# Substitutions in a nanobody against a Kribbella DUF2188 protein

The target was a DUF2188 domain-containing protein from Kribbella.

Target sequence: MDARDVETFWDGAWMTRRVGCVEPFSRGGPRLKQICIGAEVARWAGVRHVIRNKDGTVEEINVYSPGPYPSRSPSHRLRPGDDRPS

Starting nanobody, numbered sequentially along the chain: EVQLVESGGGVVQPGGSLRLSCAASGFTFSDYSLHWVRQAPGKGPEWVSSIFYSGLLTLYADSVKGRFTISRDNSKNTLYLQMNSLRPEDTALYYCARTRVYTGSYDFNKFEVDYSSQGTLVTVSS

This is the structural model for those sequences.
């Protein structure tokens, strides 16, 4: 994974971190809470948001375009088993 | 016109509490992360706290953790800072700020401010 990615993952609790950092910047609560936090940070930084299943496999990657006003929505989504690039 | 107008400053004894407000207009409030910054007399600006779009992620400087609480009400376009257990070293001009989005950076202490309020003075003295 790119060291600039934001990652939401399970390690005894749902957590969100920058992939290049060991310590999460947010942890706890339901998975949806951590997914929302990860999306907000990824949107803010203009980076990808990697969402993992409990078993560590990737469920979804949301890509945010860099720029002065990144979109509220990702520019595209990547899922395991859906590998049709545009 | 973008406006950020703060209120709630004043003089308080050590151990006291104050609540700062920052009213926003002229932009879509929920599209921005928001921040509190303070500047003590003779010092440079010091980041205090940040809150992201929905309010789910809040961040604090170590010097204020456990004492200050940032919040936002997107329906009222208002940012808040609840300051408890105030100390003389908290004396400063406090202002709120809106940032442009950073690309490729995760330094939450280092961001581009595009608008800030004028500031409200908080004085903590016995």
């Amino acid at each position: 994974m790119d060291a600039r990615d934001v990652e939401t993952f399970w390690d005894g609790a749902w957590m969100t971190r920058r992939v290049g950092c060991v310590e999460p910047f947010s942890r706890g609560g339901p998975r949806l809470k951590q997914i929302c936090i990860g999306a907000e940070v990824a949107r803010w930084a203009g980076v990808r948001h990697v969402i993992r299943n409990k078993d560590g496999t990737v469920e979804e990657i949301n890509v945010y375009s860099p720029g002065p006003y990144p979109s509220r929505s990702p520019s595209h989504r990547l899922r395991p088993g859906d590998d049709r690039p545009s | 016109e973008v406006q950020l107008v703060e209120s709630g400053g004043g003089v308080v004894q050590p151990g006291g509490s104050l609540r700062l407000s920052c009213a926003a207009s002229g932009f879509t409030f929920s599209d921005y992360s928001l921040h509190w910054v303070r500047q003590a007399p003779g010092k440079g600006p010091e980041w205090v706290s940040s809150i992201f779009y929905s309010g789910l992620l809040t961040l604090y400087a170590d010097s204020v953790k456990g004492r200050f609480t940032i919040s936002r009400d997107n329906s009222k376009n208002t940012l808040y800072l609840q300051m408890n257990s105030l100390r003389p070293e908290d004396t400063a001009l406090y202002y709120c700020a809106r940032t442009r989005v950073y690309t490729g950076s995760y330094d939450f202490n280092k961001f581009e401010v595009d608008y800030s309020s004028q500031g409200t003075l908080v004085t903590v003295s016995s």

None of these nanobodies was made or assayed, and all structures and binding outcomes are computed predictions.

## Y106W

Checked in silico, Y106W looked neutral for binding. The binder's Y106 had hydrogen-bonded to the backbone of target R4 and V6 and lain against those residues, R18, A45 and V47. Tryptophan lost the bonds and rested on target V6, R18, V41 and A45, while binder V101 gained a backbone hydrogen bond with target P68 and contact with Y69. Gains and losses may have cancelled, and the starting design remained the incumbent.

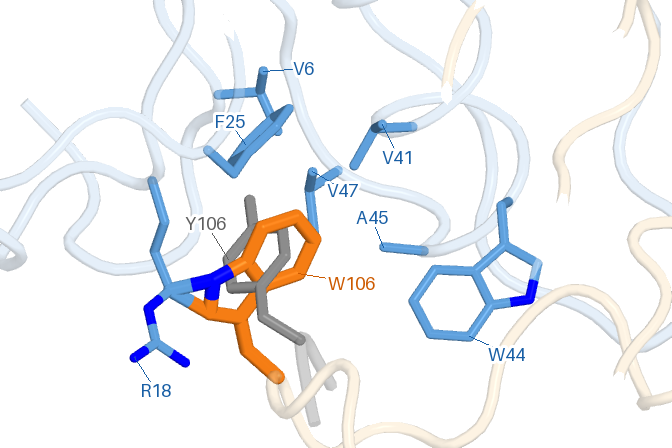
Y106W beside target V6, R18, V41, A45 and V47, with the old side chain in gray, the new one in orange and target residues in blue. The close-ups each come from a single predicted structure, whose polar contacts are dashed; a bond that most other predictions lack is treated as absent in the text.

## V101Y

A computational pass on V101Y suggested little change in binding. Valine had only grazed target R43, W44, A45, G67 and P70, whereas tyrosine lay against the target loop at G67, P68 and P70. The closer contact brought no evident advantage, and the candidate was not kept.

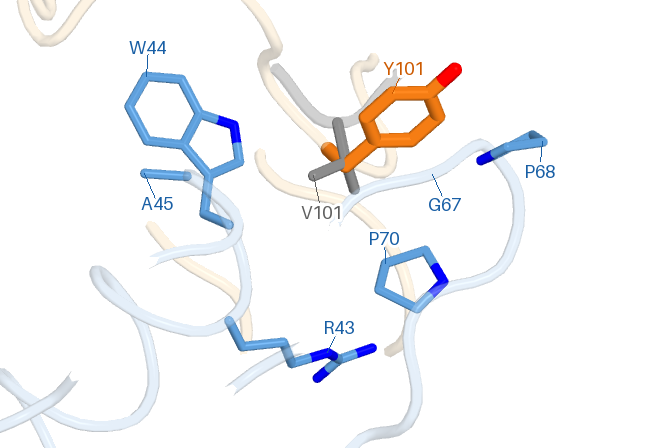
V101Y with target W44, G67, P68 and P70.

## V101F/G104N

Following V101F/G104N, the modelled complex showed essentially unchanged binding. Phenylalanine made fuller contact than valine with target W44, G67 and P70, and also reached P66. Asparagine, like the glycine before it, only brushed target R4, and binder S30 gained a backbone hydrogen bond to target R72. A second aromatic residue at position 101 thus gave no net benefit, at least in this pairing, and neither substitution was retained.

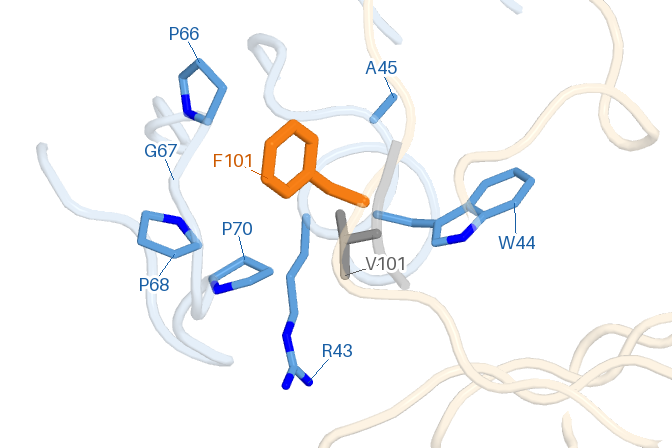
V101F with target W44, P66, G67 and P70.

## S33V

The S33V variant was predicted to leave the nanobody better able to bind the target. Serine had scarcely reached target W44, but valine sat against it. The pose shifted, adding a backbone hydrogen bond from binder Y53 to target E40 and bringing binder V101 and F111 onto target P68 and W44, respectively. Replacing a hydroxyl with a small hydrophobic branch probably helped enclose the tryptophan ring. This candidate became the incumbent.

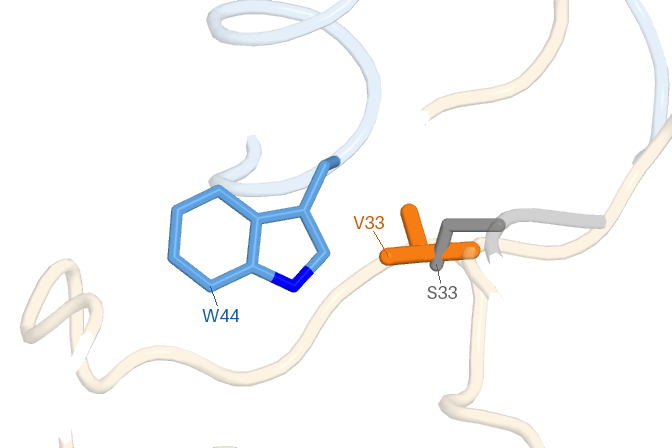
S33V next to target W44.

## Y53W

In silico, Y53W looked like a major setback for binding. The binder's Y53 had fitted against E40, R43 and W44 on the target helix, with a backbone hydrogen bond to E40. The candidate could not be placed reliably on the target, so its contacts were unknown. The larger indole may not have fitted the space that tyrosine occupied, and Y53 was kept.

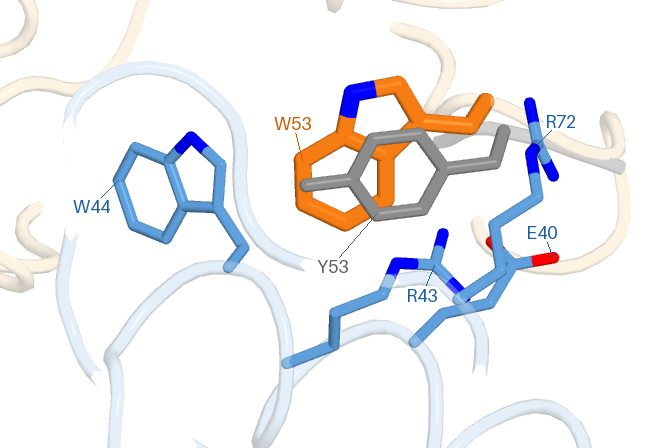
Y53W with target E40, R43, W44 and R72.

## S54K

A modelling pass on S54K indicated severe harm to binding. Serine had hydrogen-bonded to target E40 through both backbone and side chain, and no dependable pose emerged with lysine. Although lysine is opposite in charge to glutamate, its long side chain probably could not reproduce the close geometry of the hydroxyl. The incumbent stood.

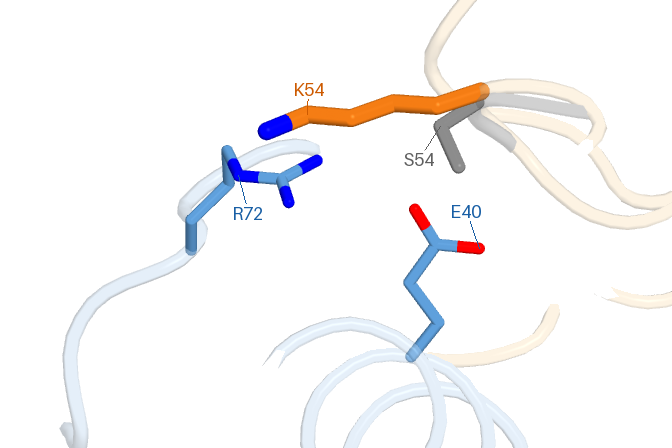
S54K laid onto the incumbent's pose, with target E40 and R72.

## Y102F

After Y102F, the complex showed about the same predicted binding. In the incumbent, Y102 had rested on target A45. In a shifted pose, phenylalanine contacted target A45, G46 and P66 and made a backbone-to-backbone hydrogen bond with W44, while binder Y106 lost contact with target V6. The hydroxyl at position 102 appeared dispensable, but the substitution was not carried forward.

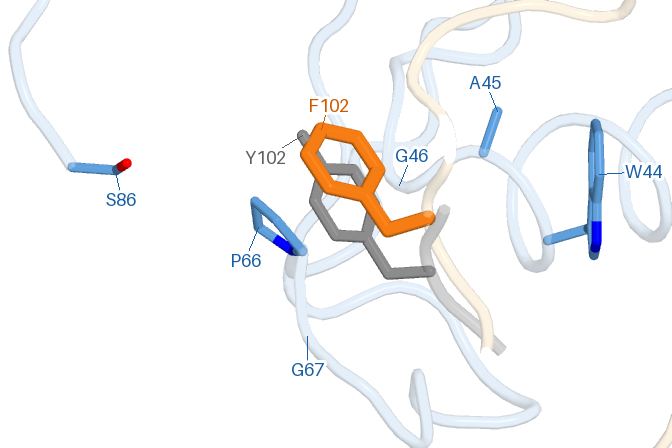
Y102F with target W44, A45, G46 and P66.

## S54R

The S54R variant was expected to leave the nanobody far less able to bind. It removed the serine hydroxyl that bonded to target E40, and the model gave no trustworthy arrangement of the complex. Together with the lysine result, this suggested that a positive charge could not stand in for a compact hydrogen-bonding residue here. The candidate was dropped.

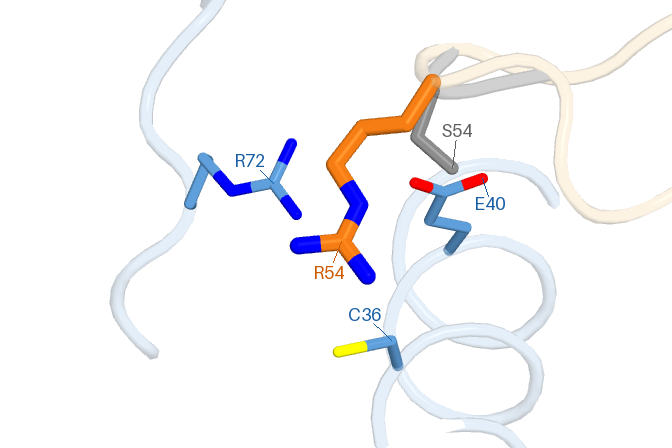
S54R laid onto the incumbent's pose, with target C36, E40 and R72.

## F52V

Examined in silico, F52V looked like a large downgrade in binding. The binder's F52 had spanned E40, V41 and W44 on the target helix, whereas the valine candidate had no reliable placement. Valine is also hydrophobic, but it presumably lacked the reach and flat surface needed to cover this patch. F52 stayed.

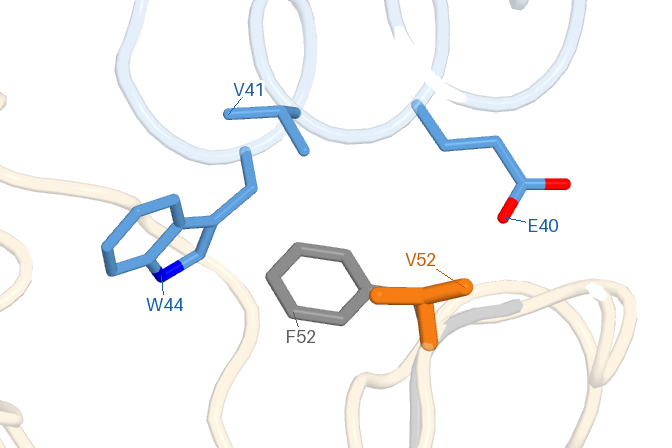
F52V superimposed on the incumbent's pose, with target E40, V41 and W44.

## L57I

A computational pass on L57I pointed to weaker binding. Leucine had contacted target F25 and I37, but isoleucine reached only I37. The pose also moved, costing binder Y53 its backbone hydrogen bond to target E40 and binder V101 its contact with target P68. Because the two side chains are isomers, the loss probably reflected shape, with isoleucine branching nearer the backbone. Leucine was retained.

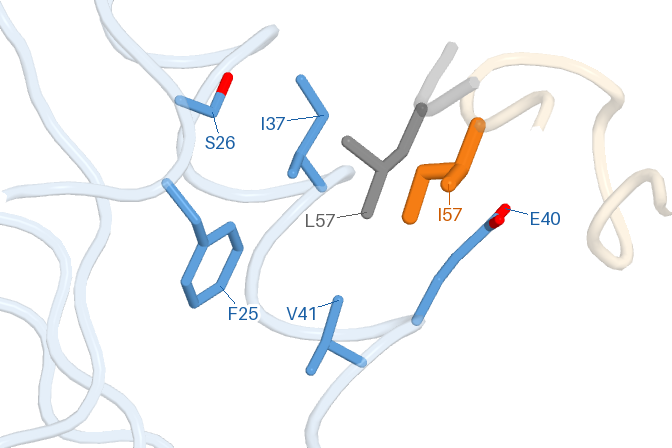
L57I with target F25, I37, E40 and V41.

## S30D/L56G

Following S30D/L56G, the modelled complex showed greatly impaired binding. Binder S30 had only skimmed target R43, while L56 had leaned on target I37. The candidate yielded no credible pose. Glycine removed a hydrophobic side chain and may have loosened the loop, but its effect could not be separated from that of the added negative charge. Both substitutions were discarded.

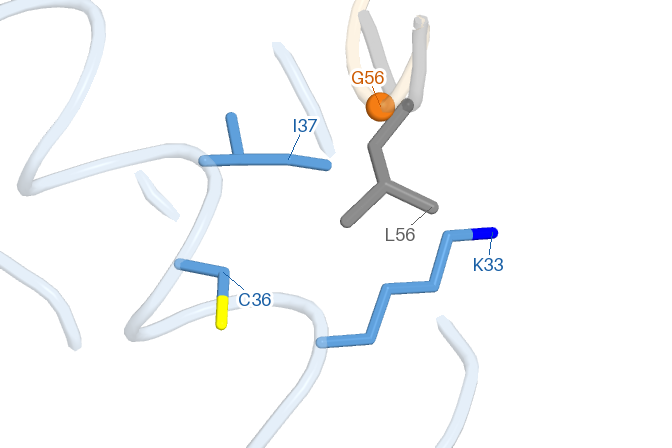
L56G laid onto the incumbent's pose, with target K33, C36 and I37.

## Y53R/R100G

The Y53R/R100G variant was predicted to be much less able to bind. Binder Y53 had engaged target E40, R43 and W44, whereas R100 had made only glancing contact with target P68. The new contacts could not be modelled with confidence. Losing the ring and placing a positive charge near target R43 was a plausible cause, although glycine at position 100 could also have disturbed its loop. The incumbent was unchanged.

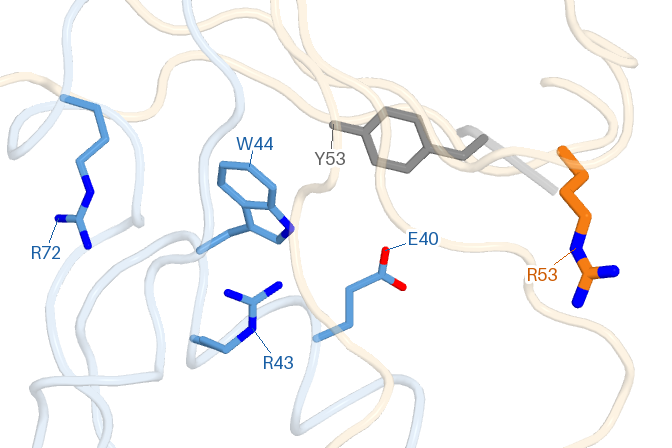
Y53R with target E40, R43, W44 and R72.

## V113F

Checked in silico, V113F looked like an improvement in binding. Neither valine nor phenylalanine at this binder position made lasting contact with the target, so the contacts did not explain the gain. An indirect effect on the long binding loop that precedes it was possible. The candidate, carrying S33V/V113F, became the incumbent.

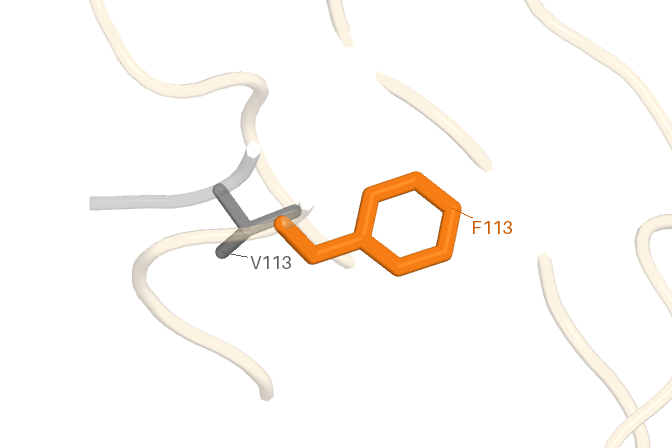
V113F, with no target residue near enough to be drawn.

## Y106W/F111I

A modelling pass on Y106W/F111I indicated much stronger binding. The binder's Y106 had lain against target R4, R18, A45 and V47. Tryptophan kept R18, reached the hydrophobic target residues F25, V41 and W44, and made a backbone hydrogen bond to D2. Binder I111 contacted target W44, as F111 had. Elsewhere in the binder, T99 gained a hydrogen bond to target W44, Y102 gained both packing and a backbone hydrogen bond with it, and F108 left target F25.

Y106W alone had been neutral in the starting design. The smaller I111 may have let the loop settle around the indole, although S33V and V113F were now present too. Both substitutions entered the incumbent.

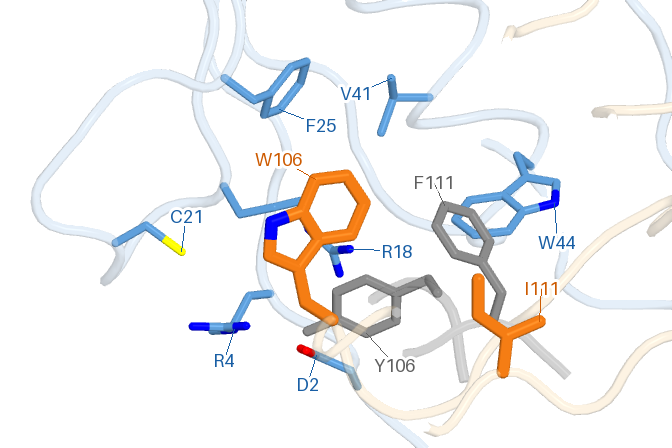
Y106W/F111I, with the old binder laid onto the new pose beside target D2, R18, F25, V41 and W44.

## W106Y

Following W106Y, the complex showed sharply reduced predicted binding. Tyrosine still contacted target R18, F25 and V41, and added V6, A45 and a hydrogen bond to the R4 backbone. However, it lost target W44, the pose shifted, and the backbone hydrogen bonds from binder positions 103 and 106 to target D2 disappeared. This reversion isolated position 106, indicating that the preceding gain depended on tryptophan. W106 was kept.

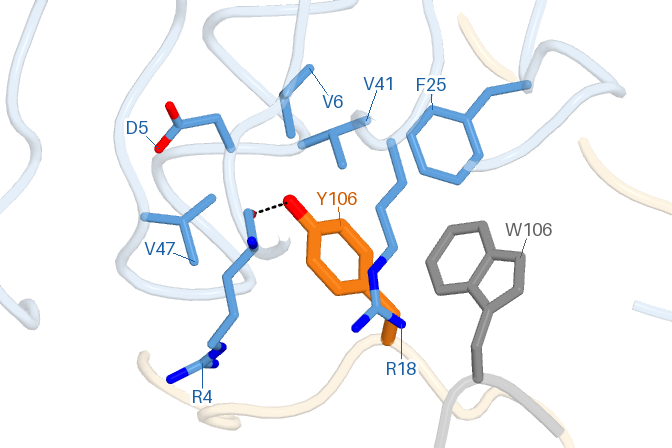
W106Y, with the old binder laid onto the new pose beside target R4, V6, R18, F25 and V41.

## Y53T/F108Y

The Y53T/F108Y variant was expected to leave the nanobody far less able to bind. Binder Y53 had covered target E40, R43 and W44, and F108 had also rested on W44. No convincing pose was obtained for the candidate. Threonine may have been too small, or the added hydroxyl at position 108 may have been poorly accommodated, but the two effects were not separated. Neither substitution was adopted.

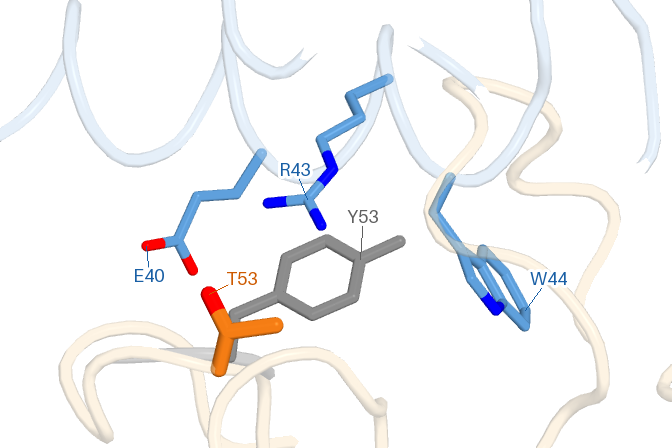
Y53T laid onto the incumbent's pose, with target E40, R43 and W44.

## S33V/Y106W/F111I/V113F

The best design overall carried S33V/Y106W/F111I/V113F. It was predicted to bind far better than the starting nanobody, and its interface was modelled with confidence.

Final sequence: EVQLVESGGGVVQPGGSLRLSCAASGFTFSDYVLHWVRQAPGKGPEWVSSIFYSGLLTLYADSVKGRFTISRDNSKNTLYLQMNSLRPEDTALYYCARTRVYTGSWDFNKIEFDYSSQGTLVTVSS

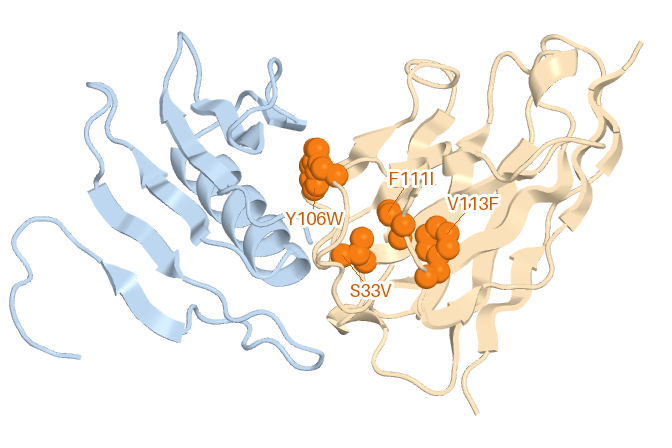
The whole final complex, with the target in pale blue, the binder in pale orange and the side chains that differ from the start as orange spheres.

The predictions favored a binder that surrounded target W44 with hydrophobic and aromatic side chains. Binder V33, F52, Y53, Y102, W106, F108 and I111 all contacted it, with hydrogen bonds from T99 and the Y102 backbone. Valine was preferred to serine at position 33. Tryptophan was preferred at 106 in the final background, where it bridged target F25, V41 and W44.

Around this core, the favored binder used a small serine at 54 to bond with target E40, leucines at 56 and 57 to cover target I37, and the latter to reach F25. Binder D31 formed salt bridges with target R43 and R72 but was never varied, and phenylalanine was favored at 113 without any steady contact.

Aromatic residues at binder position 101 and removal of the Y102 hydroxyl offered no predicted gain. The predictions argued against long basic residues at 54, shrinking F52 to valine and exchanging L57 for isoleucine. Every candidate that replaced Y53 also fared far worse, although only tryptophan was tried there alone.